Variants of an antibody Fv against ycf53

The surface this antibody covers on ycf53, an uncharacterized protein from Cyanidium caldarium, is made mostly of loops, with a few residues contributed by helices. It mixes aromatic rings and leucines with charged side chains, including several lysines, an arginine and a glutamate.

The target sequence is: MNRIRFISLILNLDSCDSNIQEYSRLAYVHDLNKLMDENFVSLLLIILKLAKNSKRLQPTYHNVYLFNLLKSYALSEIDGYVLGHFSRGFVNTLMHYKNAQYETLESLLSANNFFEANKFTQQILLELAGEQSKQRNWMYFTDVHSINHQSVSDLNHLWELYSQGNFGFSIQKRIWISVNKNWKKFWKKIGWINSNSKWLKYPGEFMWAVNAPPGHLPLFNQLRGVYVLEFIFDYYL

The starting binder is: VH: QVQLVQSGAEVKKPGASVKVSCETSGYTFTSTGISWVRQAPGHGLEWMGHISAEYGDTSYAQKLQGRVTMTTDTSTSTAYMELRSLRSDDTAVYYCARDEWLSDNDFDYWGQGTLVTVSS VL: DIQMTQSPSSVSASVGDRVTITCRASQGISSWLAWFQHKPGKAPKLLIYSASSLQSGVPSRFSGSGSGTDFTLTISSLQPEDFATYYCQQFNNYPLTFGQGTRLEIK

A model of the two together, with the target as the first chain:
């Protein structure tokens, strides 16, 4: 991969439909060190700032990955200054999310801290459902109707982008539909129950990494019934 | 306020069965599970098993599999543990403790304990 | 099944002492370990969850550390009410298992 191709991919100027496996090959660690020096990293960060200001840059699986990679090479005070323009998070900055909690969620996801990101997602959903859900520390089935559609979409978008399309309610919905909305088959396919149809022990038997089964995260406490999750799948996604 | 109240002490003969109750209050029973833990005299704590309150799903310690049955009654918010074919080494204090799927601070509330004595 | 081994089996200490209890898992359990205090005639009490998180209402003299297979409970300045038996328990997977206990006694 050359420097011109890297700029093209990070700015989403290449109409590339390349899968995540191809980008993993392009990001080969031993070859990337030959492309990256402080001057090139600084140039890329300035280009990203200018593209952000033009409002033409949209977050994708590719540029989220490439931006996180750039952060690993940003060692100078100049790079730290330019990175400050993305201090709210790459996706939050580009999409202008209003809820400040999404900055925290993005920080957790970008660090691959899926355990804490999952816990924080549960808290966000309770707050979106209203004061009664927040006080009870669980969502009664009618409370889901109070949640703003855009808030659920934004939450899901962060999970999709930082998991390379492996996680999120939208991925869970797709799998749920693929098993004809059969909840038991769904739980097994996303890895929440084992081959003996027993629920996995939280948190240790769950996988907190991108290589988990598709749709494995975020978790939802379905022991209070499936209505809330079904409503999210049917009406908010 | 969360509270777990267990049934009173029992004396049993070898070969009999015992059923200990755990009545819960101060929270939504169907949203959690109940684990059972026992302590024989002079011994440490031993996890016996778990039941989900709403679905009735159970997981038992292997050494007790086949002798233990855990059930719930959602109308009374009560969990039950039945231990069959009692032996003298089943003499212990039996506890119920609350757990919740998706919680990392399980066993935050316990029952007061029920002494079961198995003697001839 | 994951075996949990505590050390020491018992310790004699005086009020004001610093006490350290260790727990070893037979395989890696990340940070999925809890510590309990158990006094005769009372139910066990949760002190520490997730290896180092202090449960609400537990005095700050209690602390936990460790990850993987080796874990430690520390009482920084022993109080009269701290004389009890202490248990670790893994929450990594079923079956849940306890350590054999560490009895803390007055010297």
């Amino acid at each position: 991969m050359n420097r011109i191709r890297f700029i093209s991919l990070i700015l989403n100027l290449d109409s590339c439909d390349s899968n995540i496996q191809e980008y993993s090959r392009l990001a080969y660690v031993h070859d990337l060190n030959k492309l990256m020096d402080e001057n090139f990293v600084s140039l890329l960060l300035i280009i990203l700032k200018l593209a952000k200001n033009s409002k033409r840059l949209q977050p994708t699986y590719h540029n989220v990955y490439l931006f996180n990679l750039l952060k690993s090479y940003a060692l100078s005070e100049i790079d730290g200054y330019v990175l400050g323009h993305f201090s709210r998070g790459f996706v939050n900055t580009l999409m202008h999310y209003k809820n400040a909690q999404y900055e925290t969620l993005e920080s957790l996801l970008s660090a691959n801290n899926f355990f804490e990101a999952n816990k924080f997602t549960q808290q966000i959903l309770l707050e979106l459902a209203g004061e009664q859900s927040k006080q009870r520390n669980w969502m009664y089935f009618t409370d889901v109707h109070s949640i703003n559609h855009q808030s659920v979409s934004d939450l899901n978008h962060l999970w999709e982008l930082y998991s390379q399309g492996n996680f999120g309610f939208s991925i869970q919905k797709r799998i749920w539909i693929s098993v004809n909305k059969n909840w038991k088959k769904f739980w097994k396919k996303i890895g929440w129950i084992n081959s003996n149809s027993k629920w996995l022990k939280y948190p240790g038997e769950f996988m907190w990494a991108v290589n988990a089964p598709p749709g494995h995260l975020p978790l939802f406490n379905q022991l209070r019934g499936v209505y809330v999750l079904e409503f999210i799948f049917d009406y908010y996604l | 306020q969360v509270q777990l109240v267990q049934s009173g002490a029992e004396v049993k003969k070898p070969g009999a069965s015992v059923k200990v109750s755990c009545e819960t209050s101060g929270y939504t029973f169907t949203s959690t599970g109940i684990s059972w833990v026992r302590q024989a005299p002079g011994h440490g704590l031993e996890w016996m098993g778990h039941i989900s309150a709403e679905y009735g799903d159970t997981s038992y310690a292997q050494k007790l599999q086949g002798r233990v049955t855990m059930t719930t009654d959602t109308s009374t918010s009560t969990a039950y543990m039945e231990l069959r074919s009692l032996r003298s080494d089943d003499t212990a204090v039996y506890y119920c403790a609350r757990d919740e799927w998706l919680s990392d601070n399980d066993f935050d509330y316990w029952g007061q304990g029920t002494l079961v004595t198995v003697s001839s | 099944d994951i075996q949990m081994t505590q050390s020491p089996s018992s310790v004699s200490a005086s009020v004001g002492d610093r006490v350290t209890i260790t727990c070893r898992a037979s395989q890696g359990i990340s940070s999925w370990l809890a510590w309990f205090q158990h006094k005769p005639g009372k139910a066990p009490k949760l002190l520490i969850y997730s290896a180092s998180s202090l449960q609400s209402g537990v005095p700050s003299r209690f602390s936990g550390s460790g990850s993987g297979t080796d874990f430690t409970l520390t009482i920084s300045s022993l109080q009269p009410e701290d004389f009890a038996t202490y248990y670790c328990q893994q929450f990594n997977n079923y079956p849940l298992t306890f350590g054999q206990g560490t009895r803390l006694e007055i010297k």

HC and LC mark the binder's heavy and light chains, each numbered sequentially rather than by an antibody scheme. All structures and binding effects here come from computation, not from measurement. Each step mutates the parent sequence, meaning the best design up to that point.

Step 1 is HC Asp104Lys, in CDR-H3, where the aspartate forms a salt bridge with target Lys119. According to the prediction, this makes the binder far worse at holding the target. The variant cannot be placed reliably, so its contacts are unknown. Reversing the charge probably turns attraction to Lys119 into repulsion. The parent sequence stays.

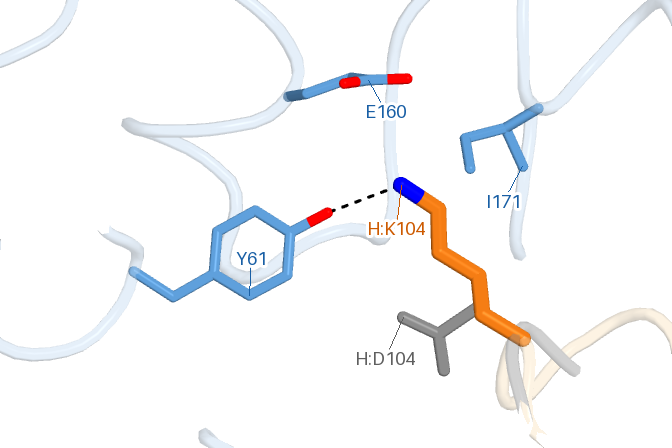
HC Asp104Lys, with the old binder laid onto the new pose, shows the old side chain in gray, the new in orange, and target Tyr61, Glu160 and Ile171 in blue. Each close-up shows one of several predicted models, with close polar atoms joined by dashes; a bond that most other predictions lack is treated as absent in the text.

Step 2, HC Asp104Met, replaces the same partner of target Lys119 with a neutral, flexible side chain. The swap is expected to leave a far weaker binder, and it is dropped. Again no trustworthy pose emerges. Since methionine adds no positive charge, simply losing the acid seems enough to do the damage.

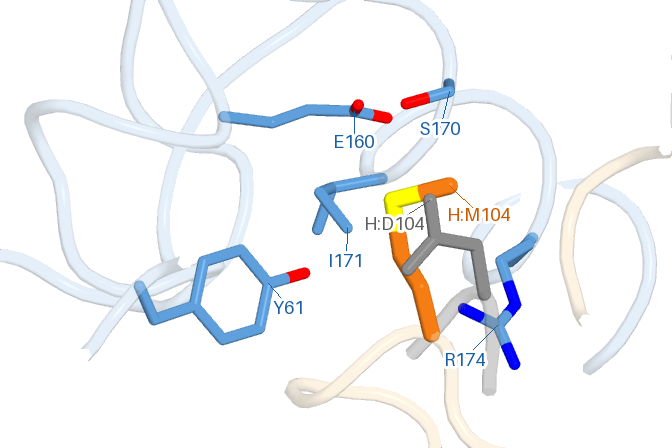
HC Asp104Met, with the old binder laid onto the new pose, is shown with target Tyr61, Glu160, Ser170, Ile171 and Arg174.

Step 3, HC Glu100Leu, removes another CDR-H3 salt bridge, this one to target Arg224. The complex is predicted to form about as readily, so the parent sequence is retained. Leucine only grazes target Asn221 and Arg224. HC Trp101 loses some contacts, while HC Thr28 and Ser31 pick up target Trp138, perhaps in compensation. Salt bridges evidently differ in how much they matter.

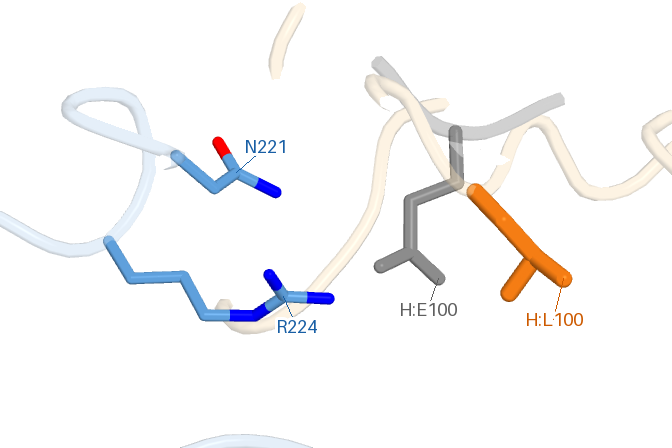
HC Glu100Leu is shown with target Asn221 and Arg224.

Step 4, HC Asp104Glu, lengthens the acid facing target Lys119 by one methylene group. By the prediction, the binder now holds the target better, and this variant becomes the parent sequence. Glutamate keeps the salt bridge and also rests against target Phe115, although HC Trp101 loses a backbone hydrogen bond to target Asn221. Together with the lysine and methionine results, this suggests that the position needs negative charge and profits from extra reach.

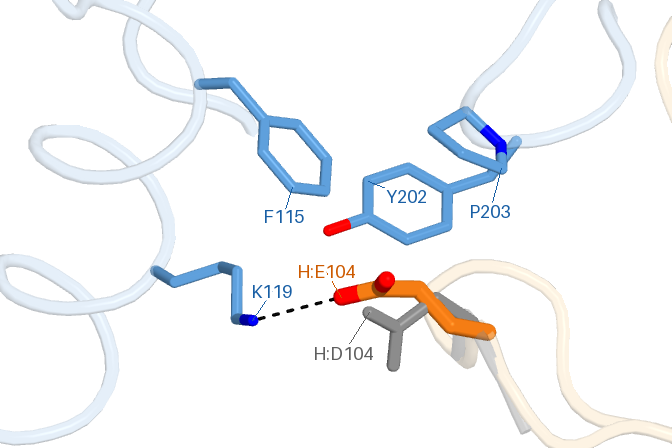
HC Asp104Glu is shown with target Phe115, Lys119, Tyr202 and Pro203.

Step 5 is HC Ser59His + LC Asn93Tyr. The serine, in CDR-H2, has no lasting target contact, and the asparagine, in CDR-L3, lies against target Glu205. Swapping in the pair gives a weaker predicted binder, so neither is kept. Histidine just brushes target Lys198 and Trp199, tyrosine still meets Glu205, and some contacts appear elsewhere. The contacts do not explain the decline.

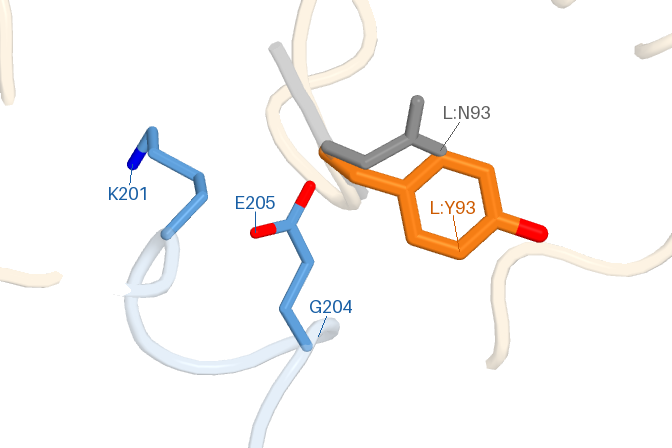
LC Asn93Tyr is shown with target Lys201, Gly204 and Glu205.

Step 6 is HC Tyr55Val + HC Asp106Tyr. In the parent sequence, the CDR-H2 tyrosine leans on target Gln222 and Leu223 and hydrogen bonds to the Gln222 backbone, while the CDR-H3 aspartate forms a salt bridge with target Lys201. With both mutations, the complex is computed to form far less readily, and the pair is discarded. No dependable pose is found. Trading a charge pair for a bulky ring is a plausible cause, but the valine's share cannot be separated.

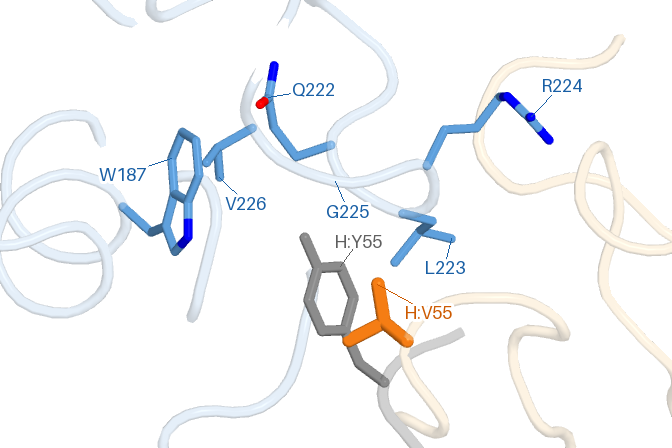
HC Tyr55Val is shown with target Trp187, Gln222, Leu223, Arg224, Gly225 and Val226.

Step 7, HC Tyr55Leu, changes only that tyrosine beside target Gln222 and Leu223. The prediction has the binder holding the target better, and leucine joins the parent sequence. It gives up Gln222 but stays against Leu223, while HC Ser52 now reaches Leu223 and HC Glu54 reaches target Arg224. A smaller aliphatic side chain may let CDR-H2 settle closer. Because the tyrosine is dispensable, suspicion in step 6 leans toward HC Asp106Tyr, though valine could also be too short.

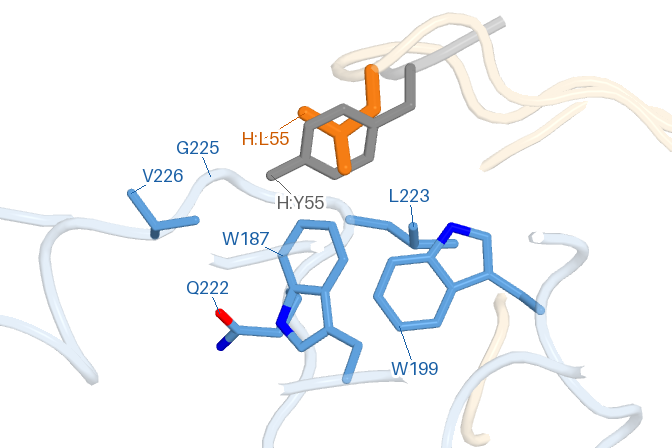
HC Tyr55Leu is shown with target Trp187, Trp199, Gln222, Leu223, Gly225 and Val226.

Step 8 is HC His50Asp + HC Ser103Thr. The CDR-H2 histidine makes no consistent contact, and the CDR-H3 serine only skims target Tyr202. These swaps are expected to leave a weaker binder and are not carried forward. Aspartate also fails to engage the target, and threonine remains marginal. HC Asp99 gains a salt bridge to target Lys201, but HC Glu54 loses target Arg224 and LC Phe91 loses target Pro203. Those losses may outweigh the gains, and either mutation could be responsible.

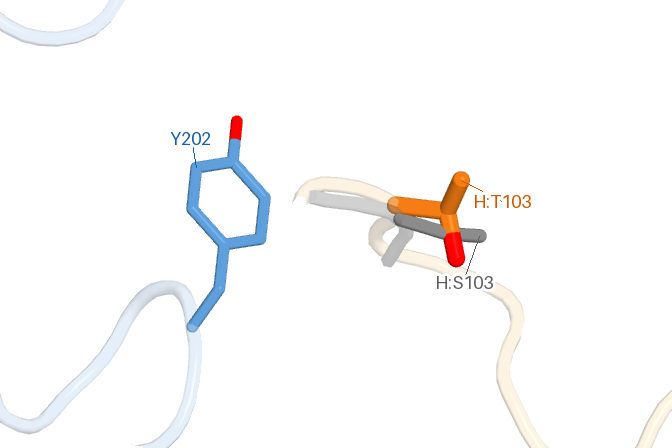
HC Ser103Thr is shown with target Tyr202.

Step 9, HC His50Met + LC Leu96Trp, changes the same histidine along with a CDR-L3 leucine that touches target Lys201. The modelled complex forms less readily, so the parent sequence stands. Methionine makes only a glancing contact with Lys201, and tryptophan meets that lysine as leucine did. The large ring might crowd the junction of the two chains, but the contacts show no clear cause.

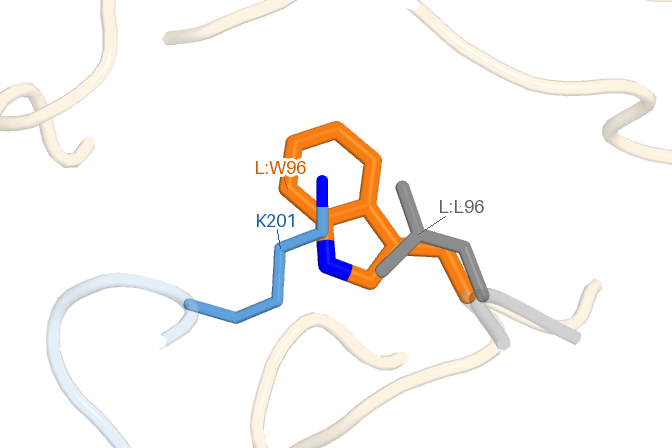
LC Leu96Trp is shown with target Lys201.

Step 10, HC Ser103Asn, alters the serine at the fringe of target Tyr202. According to the prediction, the binder is no better or worse at holding the target, and serine stays. Asparagine is just as loosely involved with Tyr202, which suggests a peripheral position. Hydrogen bonds appear from HC Ser52 and Trp101 to the target, without evident benefit.

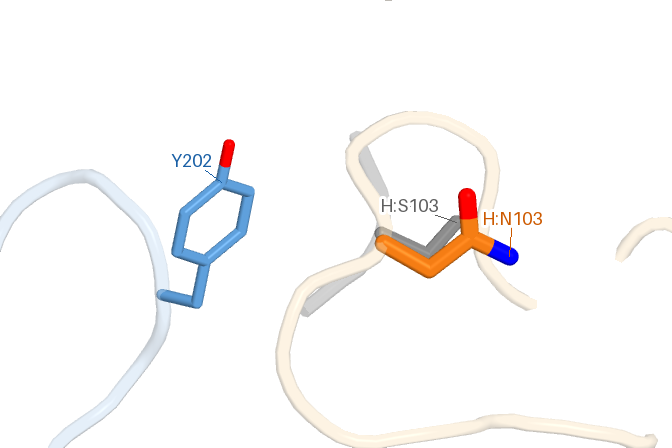
HC Ser103Asn is shown with target Tyr202.

Step 11, HC Thr32Tyr + HC His50Trp, puts large aromatic rings at CDR-H1 and CDR-H2 positions that have no stable target contact. Swapping them in is predicted to give a stronger binder, and both enter the parent sequence. Tryptophan lies against target Trp199 and Leu223, while tyrosine scarcely reaches target Trp138. HC Glu100 adds contact with target Arg224, and HC Glu104 loses target Phe115. The indole probably fills a hydrophobic gap that histidine, aspartate and methionine leave open, although no variant isolates its effect.

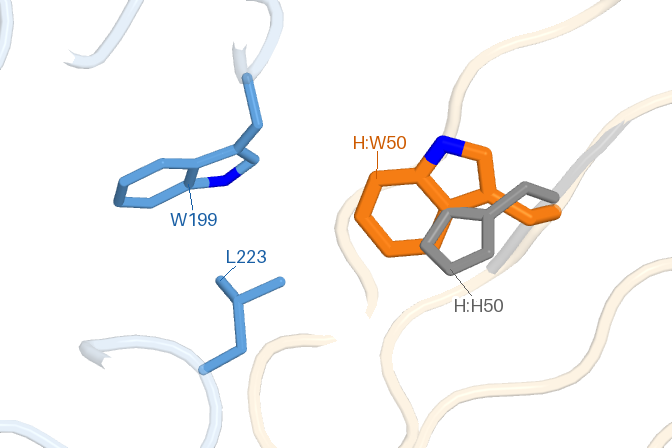
HC His50Trp is shown with target Trp199 and Leu223.

Step 12 is LC Asn92Tyr, at a CDR-L3 residue whose backbone hydrogen bonds to the backbone of target Glu205. The complex is expected to form slightly less readily, so asparagine is retained. Tyrosine sits against target Gly204 and shifts the backbone bond there, while LC Phe91 exchanges target Pro203 for Lys201. The small cost may reflect a less comfortable alignment of the two loops.

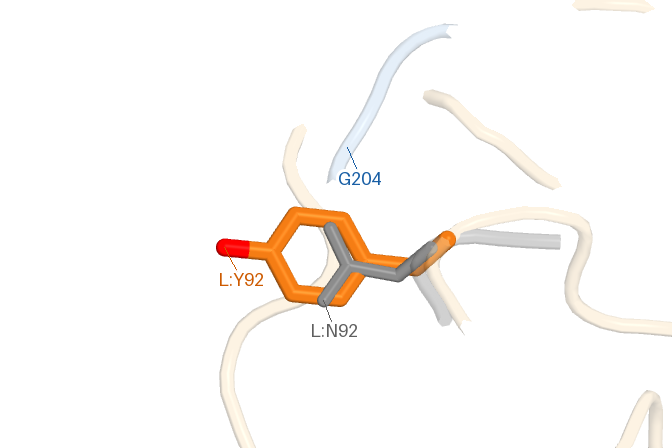
LC Asn92Tyr is shown with target Gly204.

Step 13 is HC Glu54Asp + LC Asn93Tyr. The glutamate lies along target Arg224, and the asparagine along target Glu205. In the prediction, the pair makes the binder worse at holding the target, and it is set aside. Aspartate only skirts target Leu223, Arg224 and Gly225, while tyrosine keeps the Glu205 contact. Lost reach is a reasonable explanation, but the same tyrosine was part of step 5 and may contribute in both cases.

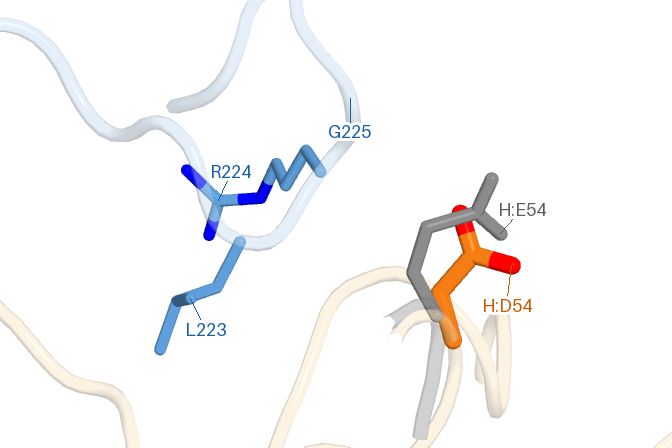
HC Glu54Asp is shown with target Leu223, Arg224 and Gly225.

Step 14, HC Leu55Lys, puts a charged side chain where leucine meets target Leu223. The swap leaves a binder predicted to be about equally good, and leucine is kept. Lysine maintains the Leu223 contact and extends to target Trp187. Its hydrocarbon stem probably stands in for leucine, so aliphatic length may matter more here than the group at the tip.

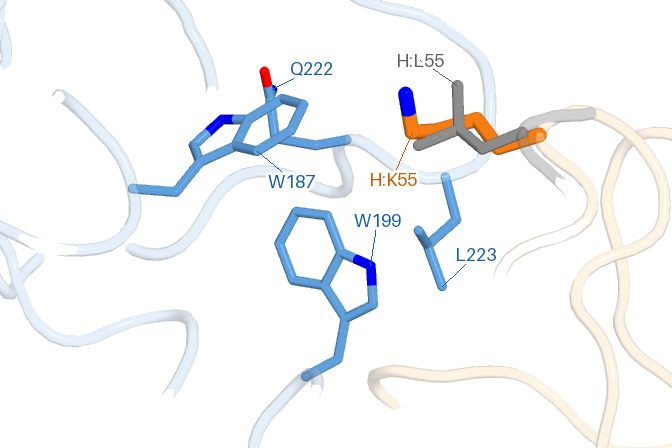
HC Leu55Lys is shown with target Trp187, Trp199, Gln222 and Leu223.

The best design overall is the one from step 11, carrying HC Thr32Tyr + HC His50Trp + HC Tyr55Leu + HC Asp104Glu. It is predicted to bind far better than the start, and its interface is modelled with confidence.

Its sequence is: VH: QVQLVQSGAEVKKPGASVKVSCETSGYTFTSYGISWVRQAPGHGLEWMGWISAELGDTSYAQKLQGRVTMTTDTSTSTAYMELRSLRSDDTAVYYCARDEWLSENDFDYWGQGTLVTVSS VL: DIQMTQSPSSVSASVGDRVTITCRASQGISSWLAWFQHKPGKAPKLLIYSASSLQSGVPSRFSGSGSGTDFTLTISSLQPEDFATYYCQQFNNYPLTFGQGTRLEIK

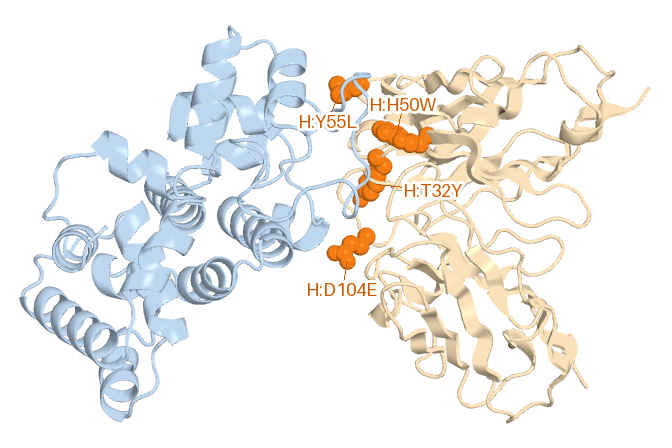
The whole final complex is shown with the target in pale blue, the binder in pale orange, and side chains that differ from the start as orange spheres.

For this target, the predictions favor a hydrophobic center flanked by acids. HC Trp101 and Leu102 nestle among target Trp192, Trp199, Tyr202, Phe206 and Phe220, though neither was varied. Beside them, target Trp199 and Leu223 appear to suit tryptophan at HC 50, tested only together with tyrosine at HC 32. HC 55 does best with an aliphatic stretch against Leu223, from leucine or lysine.

The clearest preference is for an acid at HC 104 facing target Lys119, with glutamate ahead of aspartate, and lysine and methionine far behind. Paired mutations more tentatively favor keeping HC Asp106 at target Lys201 and HC Glu54 at target Arg224, whereas HC 100 tolerates leucine and HC 103 tolerates asparagine. Along target Lys201 to Glu205, the predictions favor the existing LC Asn92, Asn93 and Leu96. Bulky aromatics there are best avoided, since every variant carrying one fares at least slightly worse, although only LC 92 was changed alone.